# Side-chain replacements in a minibinder against a cyclic nucleotide-binding domain

Target, a cyclic nucleotide-binding domain-containing protein from Pseudomonadota: MFRFAPKESPRLKRLRSISLFKGLTLRELSILDLLLHERHYLAGEVIFDAGEEGQGIYLTLDGKVGIYHPEKSQSPLAELGADSFFGEMALLDDSPRMAQARALTDCTLAVMFRGEFLSLLETHALIASKLSLQLARHLGQRLRSVSLAGSVPGSTL

Starting design, an 89-residue minibinder: MTLAERYFEEFLEFLAAEQAASKGGPGDPDAPLDEEIVAEGRAFMREVEEEMEREIAEVRGDPAEHRRLWKEKNAFAHAATELIHRRAR

Backbone model:
């Protein structure tokens, strides 16, 4: 039997629902899945701190993650549930993490390291371009949201 | 030597052996890795991560050791991924 089409699994269905992976086929998702590293965090654990080197982008497969300002850690700036992603700037440059990410519940996360994304640009350019487009759309939406909220002088991202 | 460092040394030995077998003898240890060896390296990384996940599950009742082992797994995966990226051509 000659067949390379991926079987639809609970894992691939979960990956398909992630907004970053919008527009990817099941075959493309199965290729990406080979590059993902699963992580498990207990509620309350720090995933990464502000100022750390960004190693990769995180995908929330199950649970909730809180994003915290480095100086105001009592309540999160954002809560990110299943199907979300965070830490995406690590794919784009070597800048340090700008905020702390912390597990609010027990979490199952997947990580794509920057090096794997850079390799994907060379080996599967169509997949990488689709991911890059979704990242650009995400950042554009955030920029528009900040620009509207930041109509007052001195507001920044 | 940390657990991540021990696994990374095993990873280096594995890649060297795979490269030598592919060439029919010892080769330049810094030479670029071909596509088949890159795939074998990623499979080795997955096997190591799965083994470490089993170890992590065994210490779930010890939060400090649980955190320590997850950090070791992350350190290994990051180092191995960076090596493959730098040497893949």
């Amino acid at each position: 039997m000659f067949r390379f089409a991926p079987k639809e699994s609970p894992r691939l269905k979960r990956l398909r629902s992630i907004s970053l992976f919008k527009g990817l086929t099941l075959r493309e998702l199965s290729i990406l899945d080979l590059l993902l590293h699963e992580r498990h965090y207990l509620a309350g654990e720090v995933i990464f701190d502000a100022g750390e080197e960004g190693q990769g982008i995180y995908l929330t497969l199950d649970g909730k993650v809180g994003i915290y300002h480095p100086e105001k850690s009592q309540s999160p700036l954002a809560e990110l549930g299943a199907d979300s992603f965070f830490g995406e700037m690590a794919l784009l440059d070597d800048s340090p993490r700008m905020a702390q990410a912390r597990a609010l519940t027990d979490c199952t996360l997947a990580v794509m390291f920057r090096g794997e994304f850079l390799s994907l640009l060379e080996t599967h350019a169509l997949i990488a371009s689709k991911l890059s487009l979704q990242l650009a759309r995400h950042l554009g939406q955030r920029l528009r949201s900040v620009s509207l909220a930041g109509s007052v002088p001195g507001s920044t991202l | 030597m940390t657990l991540a460092e021990r696994y990374f040394e095993e990873f280096l030995e594995f890649l060297a052996a795979e490269q030598a077998a592919s060439k029919g003898g010892p080769g330049d240890p810094d030479a670029p890795l071909d596509e088949e060896i890159v795939a074998e390296g990623r499979a080795f990384m997955r096997e190591v991560e799965e083994e470490m996940e089993r170890e992590i599950a065994e210490v779930r009742g010890d939060p400090a050791e649980h955190r320590r082992l997850w950090k070791e797994k992350n350190a290994f995966a990051h180092a191995a991924t960076e090596l493959i990226h730098r040497r893949a051509r």

The site on the target spans strand residues His37, Arg39, His40, Tyr41, Tyr58 and Phe113. Loops add acidic side chains, including Glu45, Asp49, Glu52 and Glu53, while helices contribute Leu34, Leu35 and several residues from Arg114 to Glu122.

All structures and outcomes here are computed, and none rests on measurement. Each trial makes one or two replacements in the parent sequence, meaning the best binder so far. The first parent is the starting design, which the model cannot place reliably on the target.

## 1. Arg46Met and Asn74Asp

Binder Arg46 sits in helix 2 and Asn74 in helix 3, neither with an assignable target contact. Against the parent sequence, the pair is computed to be negative for binding. The variant also lacks a dependable pose, so contacts cannot explain the result.

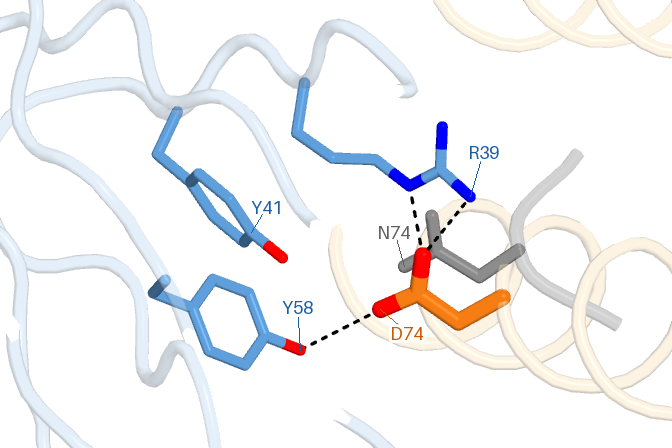
Asn74Asp, with the old side chain in gray, the new one in orange, and target Arg39, Tyr41 and Tyr58 in blue. Here and below, any dashes link polar atoms that lie close in one sampled model; the text counts only contacts that most of the models share.

## 2. Arg46Leu

Binder Arg46, with no established partner, is now replaced alone by hydrophobic leucine. The model suggests that this hinders recognition of the target. Placement remains uncertain, leaving the cause open.

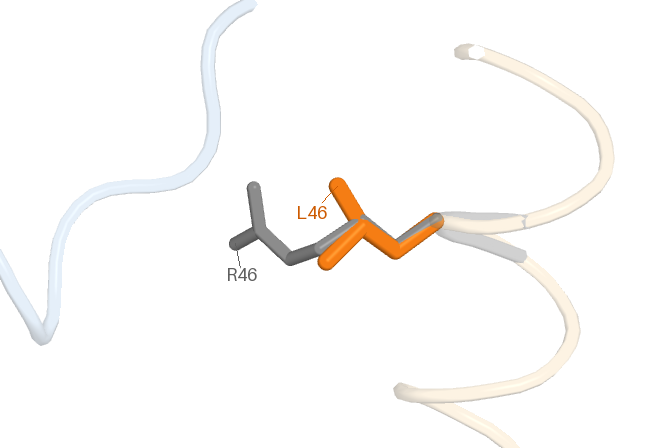
Arg46Leu, with the old binder laid onto the new pose and no target residue near enough to draw.

## 3. Arg67Lys and Glu82Lys

These helix 3 replacements keep the charge at binder position 67 and reverse it at 82; the old contacts are unknown. The variant's predicted affinity comes out behind the parent's. No reliable interface emerges, and the two effects cannot be separated.

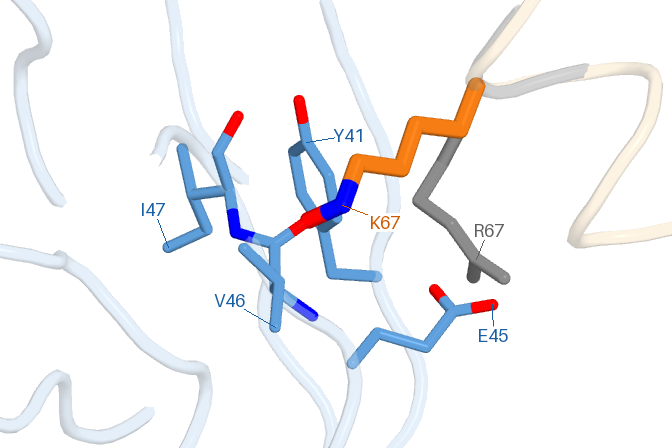
Arg67Lys near target Tyr41, Glu45, Val46 and Ile47, with the old binder laid onto the new pose.

## 4. Glu49His

Binder Glu49 in helix 2, its contacts also undefined, trades a carboxylate for an imidazole ring. The modelled interface is plausibly less stable. With neither design settling on the target, no structural reason can be given.

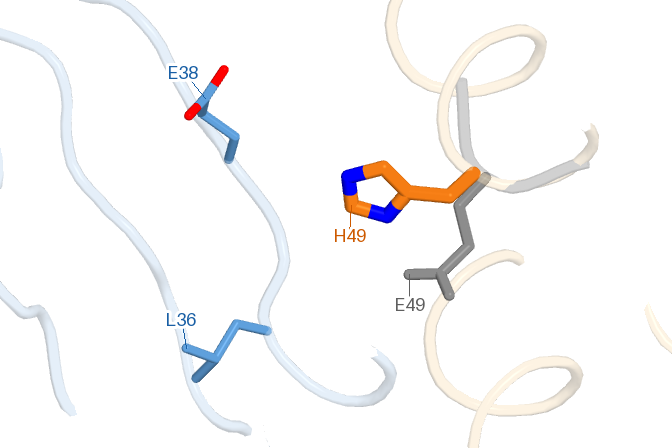
Glu49His near target Leu36 and Glu38, with the old binder laid onto the new pose.

## 5. Trp70Arg

Bulky Trp70 in binder helix 3, which has no assignable partner, becomes a flexible, positively charged arginine. Modelling suggests that the binder gains a great deal of affinity.

The complex now has a well-defined pose, in which Arg70 hydrogen-bonds to the backbone of target His40 and lies against target Tyr41. A slender side chain tipped with hydrogen-bond donors probably suits this strand better than a rigid indole, and its charge may complement the acidic loops. Trp70Arg is carried forward in the parent sequence.

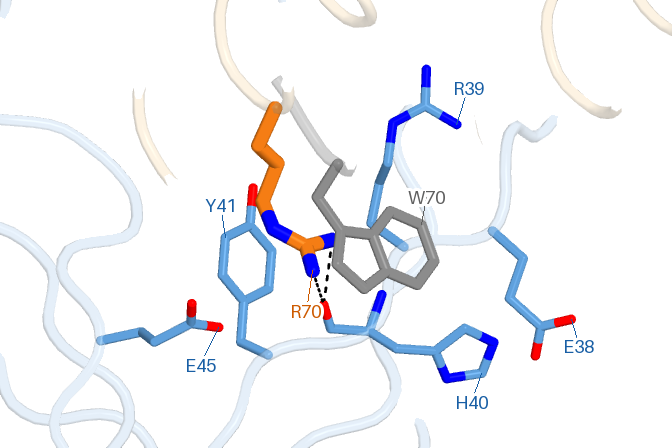
Trp70Arg with target Glu38, Arg39, His40, Tyr41 and Glu45.

## 6. Arg46Ala and His85Ser

In the new parent, binder Arg46 hydrogen-bonds to the backbone of target Leu34 and Leu36, while His85 in helix 3 rests on target Gly115 and Leu118. Shortening both is computed to be strongly negative for binding.

Ala46 makes no consistent contact, and Ser85 reaches only Gly115. Binder Met45 also leaves target His37, and binder Arg67 loses its salt bridge to target Glu52. Losing the backbone hydrogen bonds is a likely cost, though either replacement could contribute.

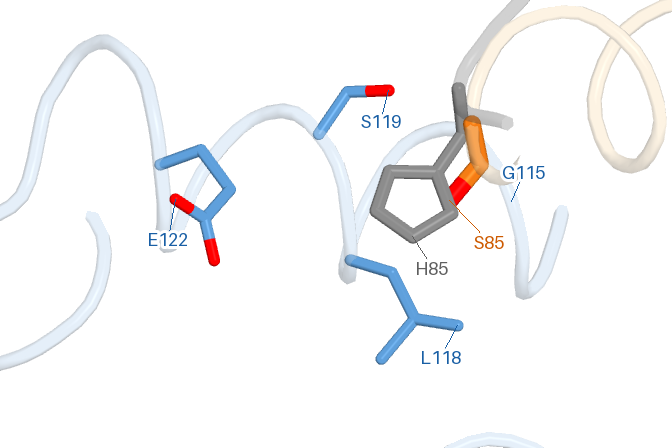
His85Ser with target Gly115, Leu118, Ser119 and Glu122.

## 7. Arg70Tyr

Binder Arg70, which engages the target's His40 backbone and Tyr41, becomes a neutral aromatic residue. The model suggests that this greatly hinders recognition.

Tyr70 keeps a hydrogen bond to that backbone but leans on target Arg39 and His40 instead of Tyr41. The bond alone therefore seems insufficient. Since tryptophan also ranks far below arginine, positive charge or flexibility probably matters here.

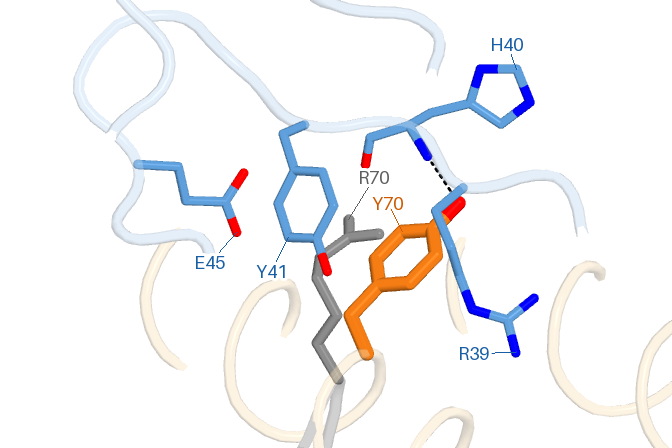
Arg70Tyr with target Arg39, His40, Tyr41 and Glu45.

## 8. Glu49Asp and Ala77Val

Binder Glu49 touches and hydrogen-bonds to target His37 and forms a salt bridge with target Arg39. Ala77 in binder helix 3 sits against target Phe113. With the first shortened and the second enlarged, predicted affinity comes out far behind the parent's.

Asp49 keeps only the salt bridge, while Val77 contacts both His37 and Phe113. New hydrogen bonds form at binder positions 82 and 85, but binder Asn74 loses its bond to target Tyr58, and binder Met45 and Arg67 also lose contacts. The acid's shorter reach, crowding by valine, or both may be responsible.

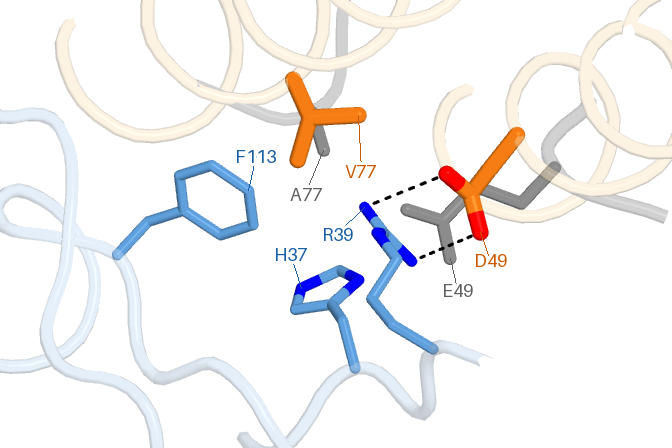
Ala77Val and Glu49Asp with target His37, Arg39 and Phe113.

## 9. Ala77Ile and Thr81Ser

Binder Ala77 and Thr81, a turn apart on helix 3, both meet target Phe113, and Thr81 also meets target Glu116. After both replacements, the modelled interface is plausibly much less stable.

Ile77 stays on Phe113, but Ser81 only grazes the target. Binder Arg60 and His66 pick up contacts around target Glu45, while binder Met45, Arg67 and Asn74 lose theirs with target His37, Glu52 and Tyr58, respectively. Moving bulk from 81 to 77 may change how the helix sits.

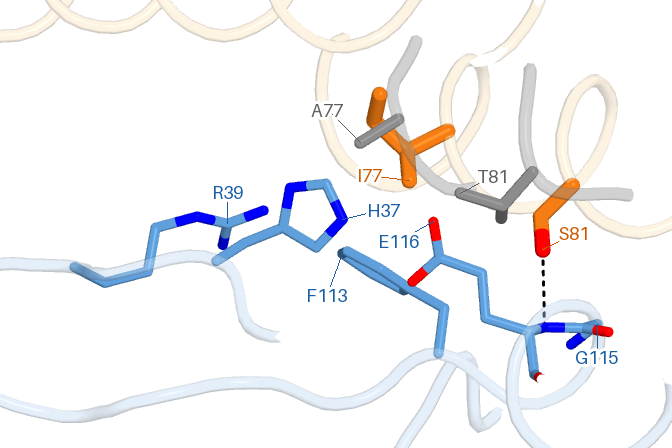
Thr81Ser and Ala77Ile with target His37, Arg39, Phe113, Gly115 and Glu116.

## 10. Glu49Ala and Glu82Asp

Binder Glu49 links target His37 and Arg39, whereas Glu82 in helix 3 merely brushes target Gly115. Trimming both is computed to be strongly negative for binding.

The variant can no longer be placed reliably. Alanine cannot make the polar contacts of Glu49, which makes it the likelier cause, although it is not tested alone.

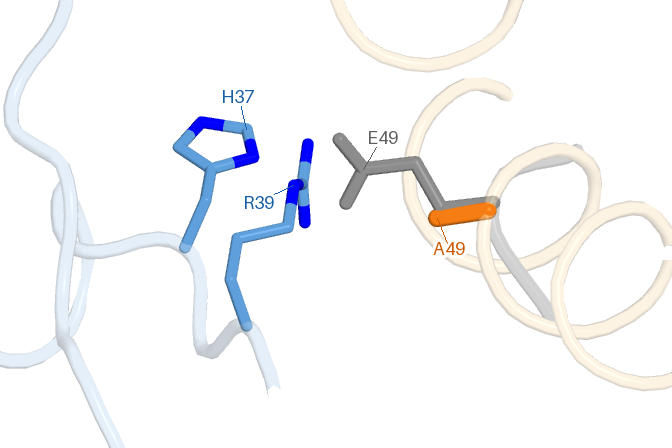
Glu49Ala with target His37 and Arg39, the variant laid onto the parent's pose.

## 11. Arg42Lys and Arg46Val

On binder helix 2, Arg42 forms a salt bridge with target Glu116, and Arg46 holds the target backbone at Leu34 and Leu36. The model suggests that replacing both severely hinders recognition.

No dependable pose remains. Valine's side chain cannot donate hydrogen bonds, and lysine keeps the charge without arginine's broad guanidinium group, so helix 2 may lose its grip at either point.

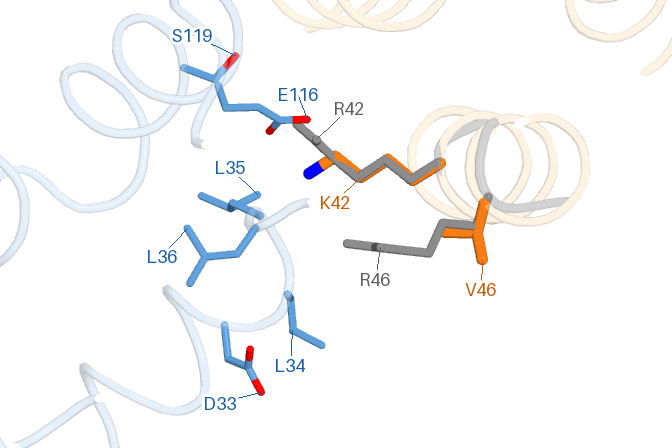
Arg46Val and Arg42Lys near target Leu34, Leu35, Leu36 and Glu116, the variant laid onto the parent's pose.

## 12. His85Arg

Binder His85, lying against target Gly115 and Leu118, gives way to a longer, charged side chain. Modelling suggests that the binder loses much of its affinity.

Its position on the target becomes uncertain, so there are no new contacts to interpret. Arginine may be too long or too costly to desolvate this close to the target helix.

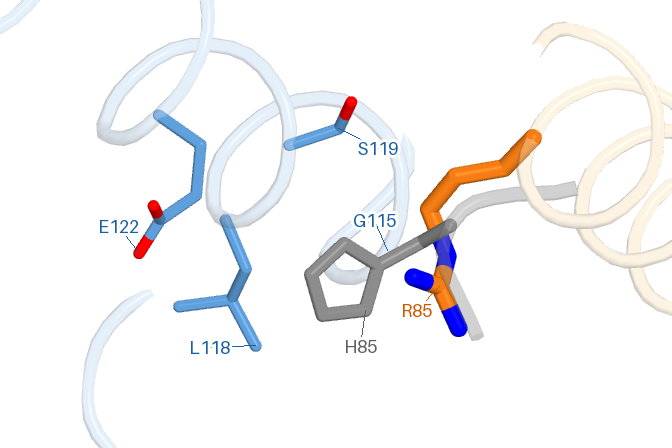
His85Arg with target Gly115, Leu118, Ser119 and Glu122.

## 13. Thr81Asp

This replacement puts a negative charge where binder Thr81 contacts target Phe113 and Glu116. The variant's predicted affinity comes out behind the parent's.

Asp81 stays against Phe113 and hydrogen-bonds to the backbone of target Gly115, but the binder shifts. Binder Met45 moves from target His37 to Phe113, and binder Arg67 and Lys71 lose their salt bridges to target Glu52. A carboxylate probably sits poorly between an aromatic ring and another acid.

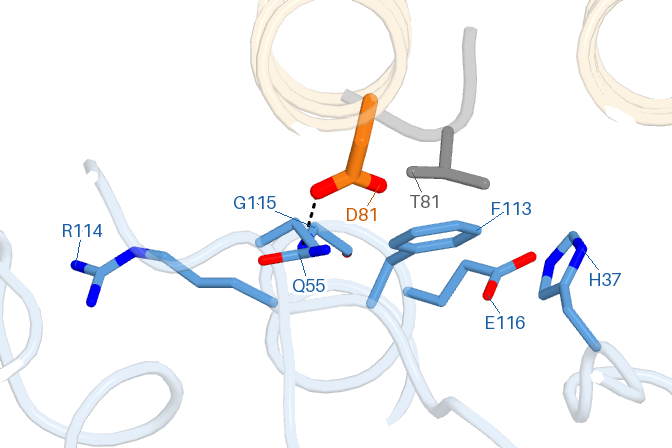
Thr81Asp with target Phe113, Arg114, Gly115 and Glu116.

## 14. Asn74Met

Binder Asn74 hydrogen-bonds to target Arg39 and Tyr58 and touches target Phe113. With methionine there, the modelled interface is plausibly far less stable.

Met74 nestles among target Arg39, Tyr58, Val111 and Phe113 but makes neither hydrogen bond, and binder Met45 and Arg67 lose contacts. Wider packing apparently cannot make up for leaving these polar target groups without their partner.

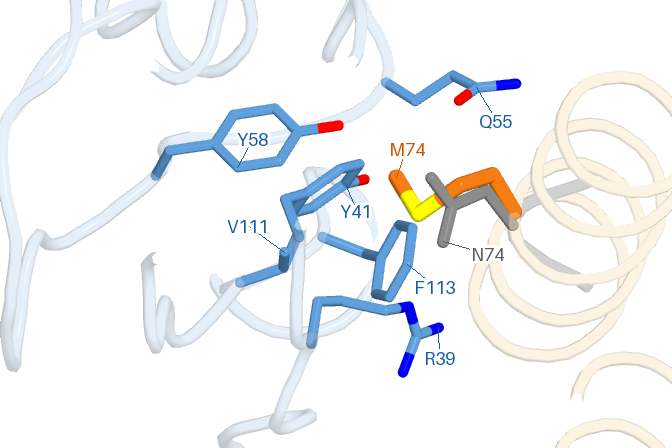
Asn74Met with target Arg39, Tyr41, Tyr58, Val111 and Phe113.

## 15. His85Leu

Binder His85, on target Gly115 and Leu118, becomes a nonpolar residue of similar size. The computed effect is about flat for binding.

Leu85 contacts target Gly115 and Glu116 in a shifted pose. Gains, such as a salt bridge from binder Arg60 to target Asp106, may offset losses, such as the one from binder Glu49 to target Arg39. The parent sequence keeps histidine.

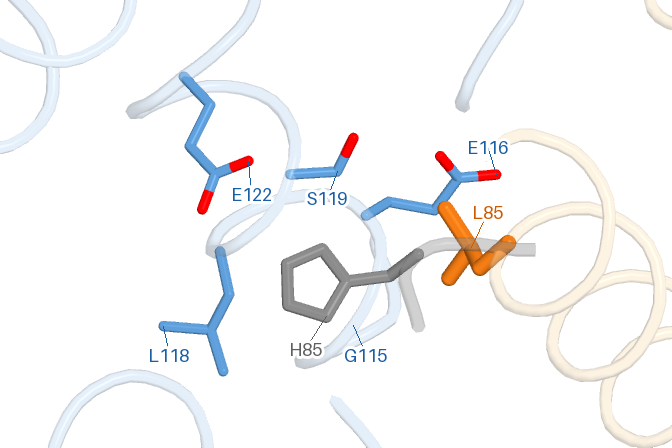
His85Leu with target Gly115, Glu116, Leu118, Ser119 and Glu122.

## 16. Ala77Ser and His78Phe

Binder Ala77 touches target Phe113, while its helix 3 neighbour His78 hydrogen-bonds to target Glu53 and rests on target Gln55 and Phe113. The model suggests that the two replacements together enhance recognition.

Ser77 keeps the Phe113 contact and adds a hydrogen bond to target Arg39. Phe78 gives up histidine's hydrogen bond but spreads across target Glu53, Gln55, Phe113 and Arg114. Binder Asn74 leaves Phe113 and gains a bond to target Tyr41. The small hydroxyl, the larger ring, or both could account for the gain, and both replacements enter the parent sequence.

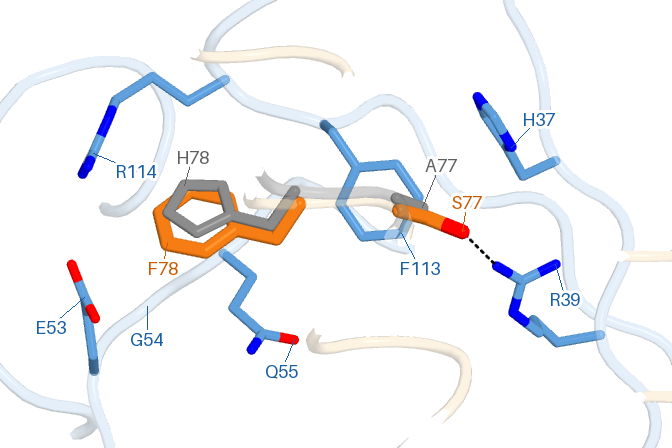
His78Phe and Ala77Ser with target Arg39, Glu53, Gln55, Phe113 and Arg114.

## 17. Lys71Phe and Glu82Gln

In this parent, helix 3 residues Lys71 and Glu82 form salt bridges with target Glu52 and Arg114, respectively. Modelling suggests that, with both made neutral, the binder loses a great deal of affinity.

The variant has no trustworthy pose. Removing two charge pairs is a reasonable explanation, though the share of each is unknown.

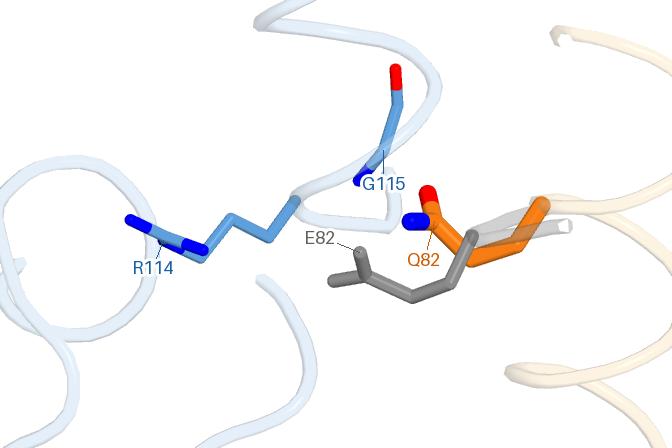
Glu82Gln with target Arg114 and Gly115.

## 18. Asn74Ile

Binder Asn74 now hydrogen-bonds to target Arg39, Tyr41 and Tyr58. With branched, nonpolar isoleucine in its place, the modelled interface is plausibly much less stable.

The binder's placement again becomes unclear. As with methionine, the likely problem is the loss of an amide that can both donate and accept hydrogen bonds.

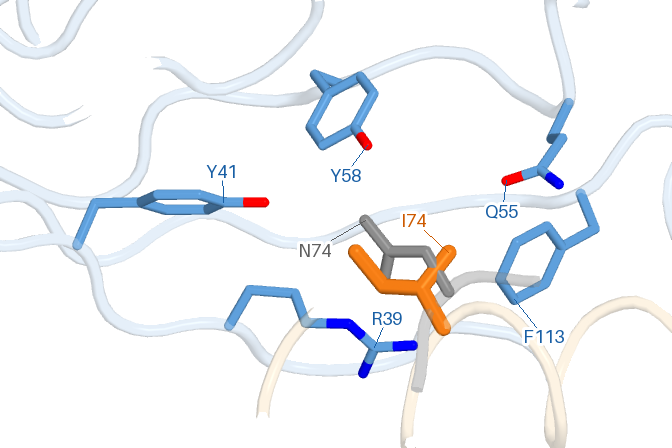
Asn74Ile with target Arg39, Tyr41, Gln55, Tyr58 and Phe113.

## The highest-ranked design

The best design is that of trial 16, which carries Trp70Arg, Ala77Ser and His78Phe. It ranks far above the start in predicted binding, and its interface is modelled with confidence.

Final sequence: MTLAERYFEEFLEFLAAEQAASKGGPGDPDAPLDEEIVAEGRAFMREVEEEMEREIAEVRGDPAEHRRLRKEKNAFSFAATELIHRRAR

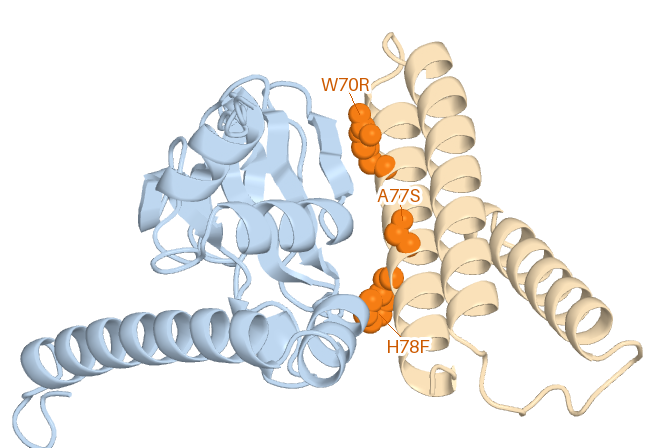
The whole final complex, with the target in pale blue, the binder in pale orange, and binder Arg70, Ser77 and Phe78 as orange spheres.

## What this target wants from a binder

The predictions favor a largely polar helix 3 along the target's strands. Single replacements give the clearest support to binder Arg70, at the target's His40 backbone and Tyr41, and to binder Asn74, among target Arg39, Tyr41 and Tyr58. Around target Phe113, they favor a small serine at binder position 77 together with phenylalanine at 78, and threonine at 81. Position 85 accepts histidine or leucine.

Support for the flanking charges comes mostly from paired replacements and is less certain. On helix 2, the predictions favor keeping Arg42 for target Glu116, Arg46 for the target backbone at Leu34 and Leu36, and Glu49 for target His37 and Arg39. On helix 3, Arg67, Lys71 and Glu82 pair with target Asp49, Glu52 and Arg114 in the final model.

The predictions argue against tryptophan or tyrosine at binder position 70, hydrophobic residues at 74, aspartate at 81 and arginine at 85. Valine and isoleucine at 77 are also suspect, although each appears only alongside a second replacement.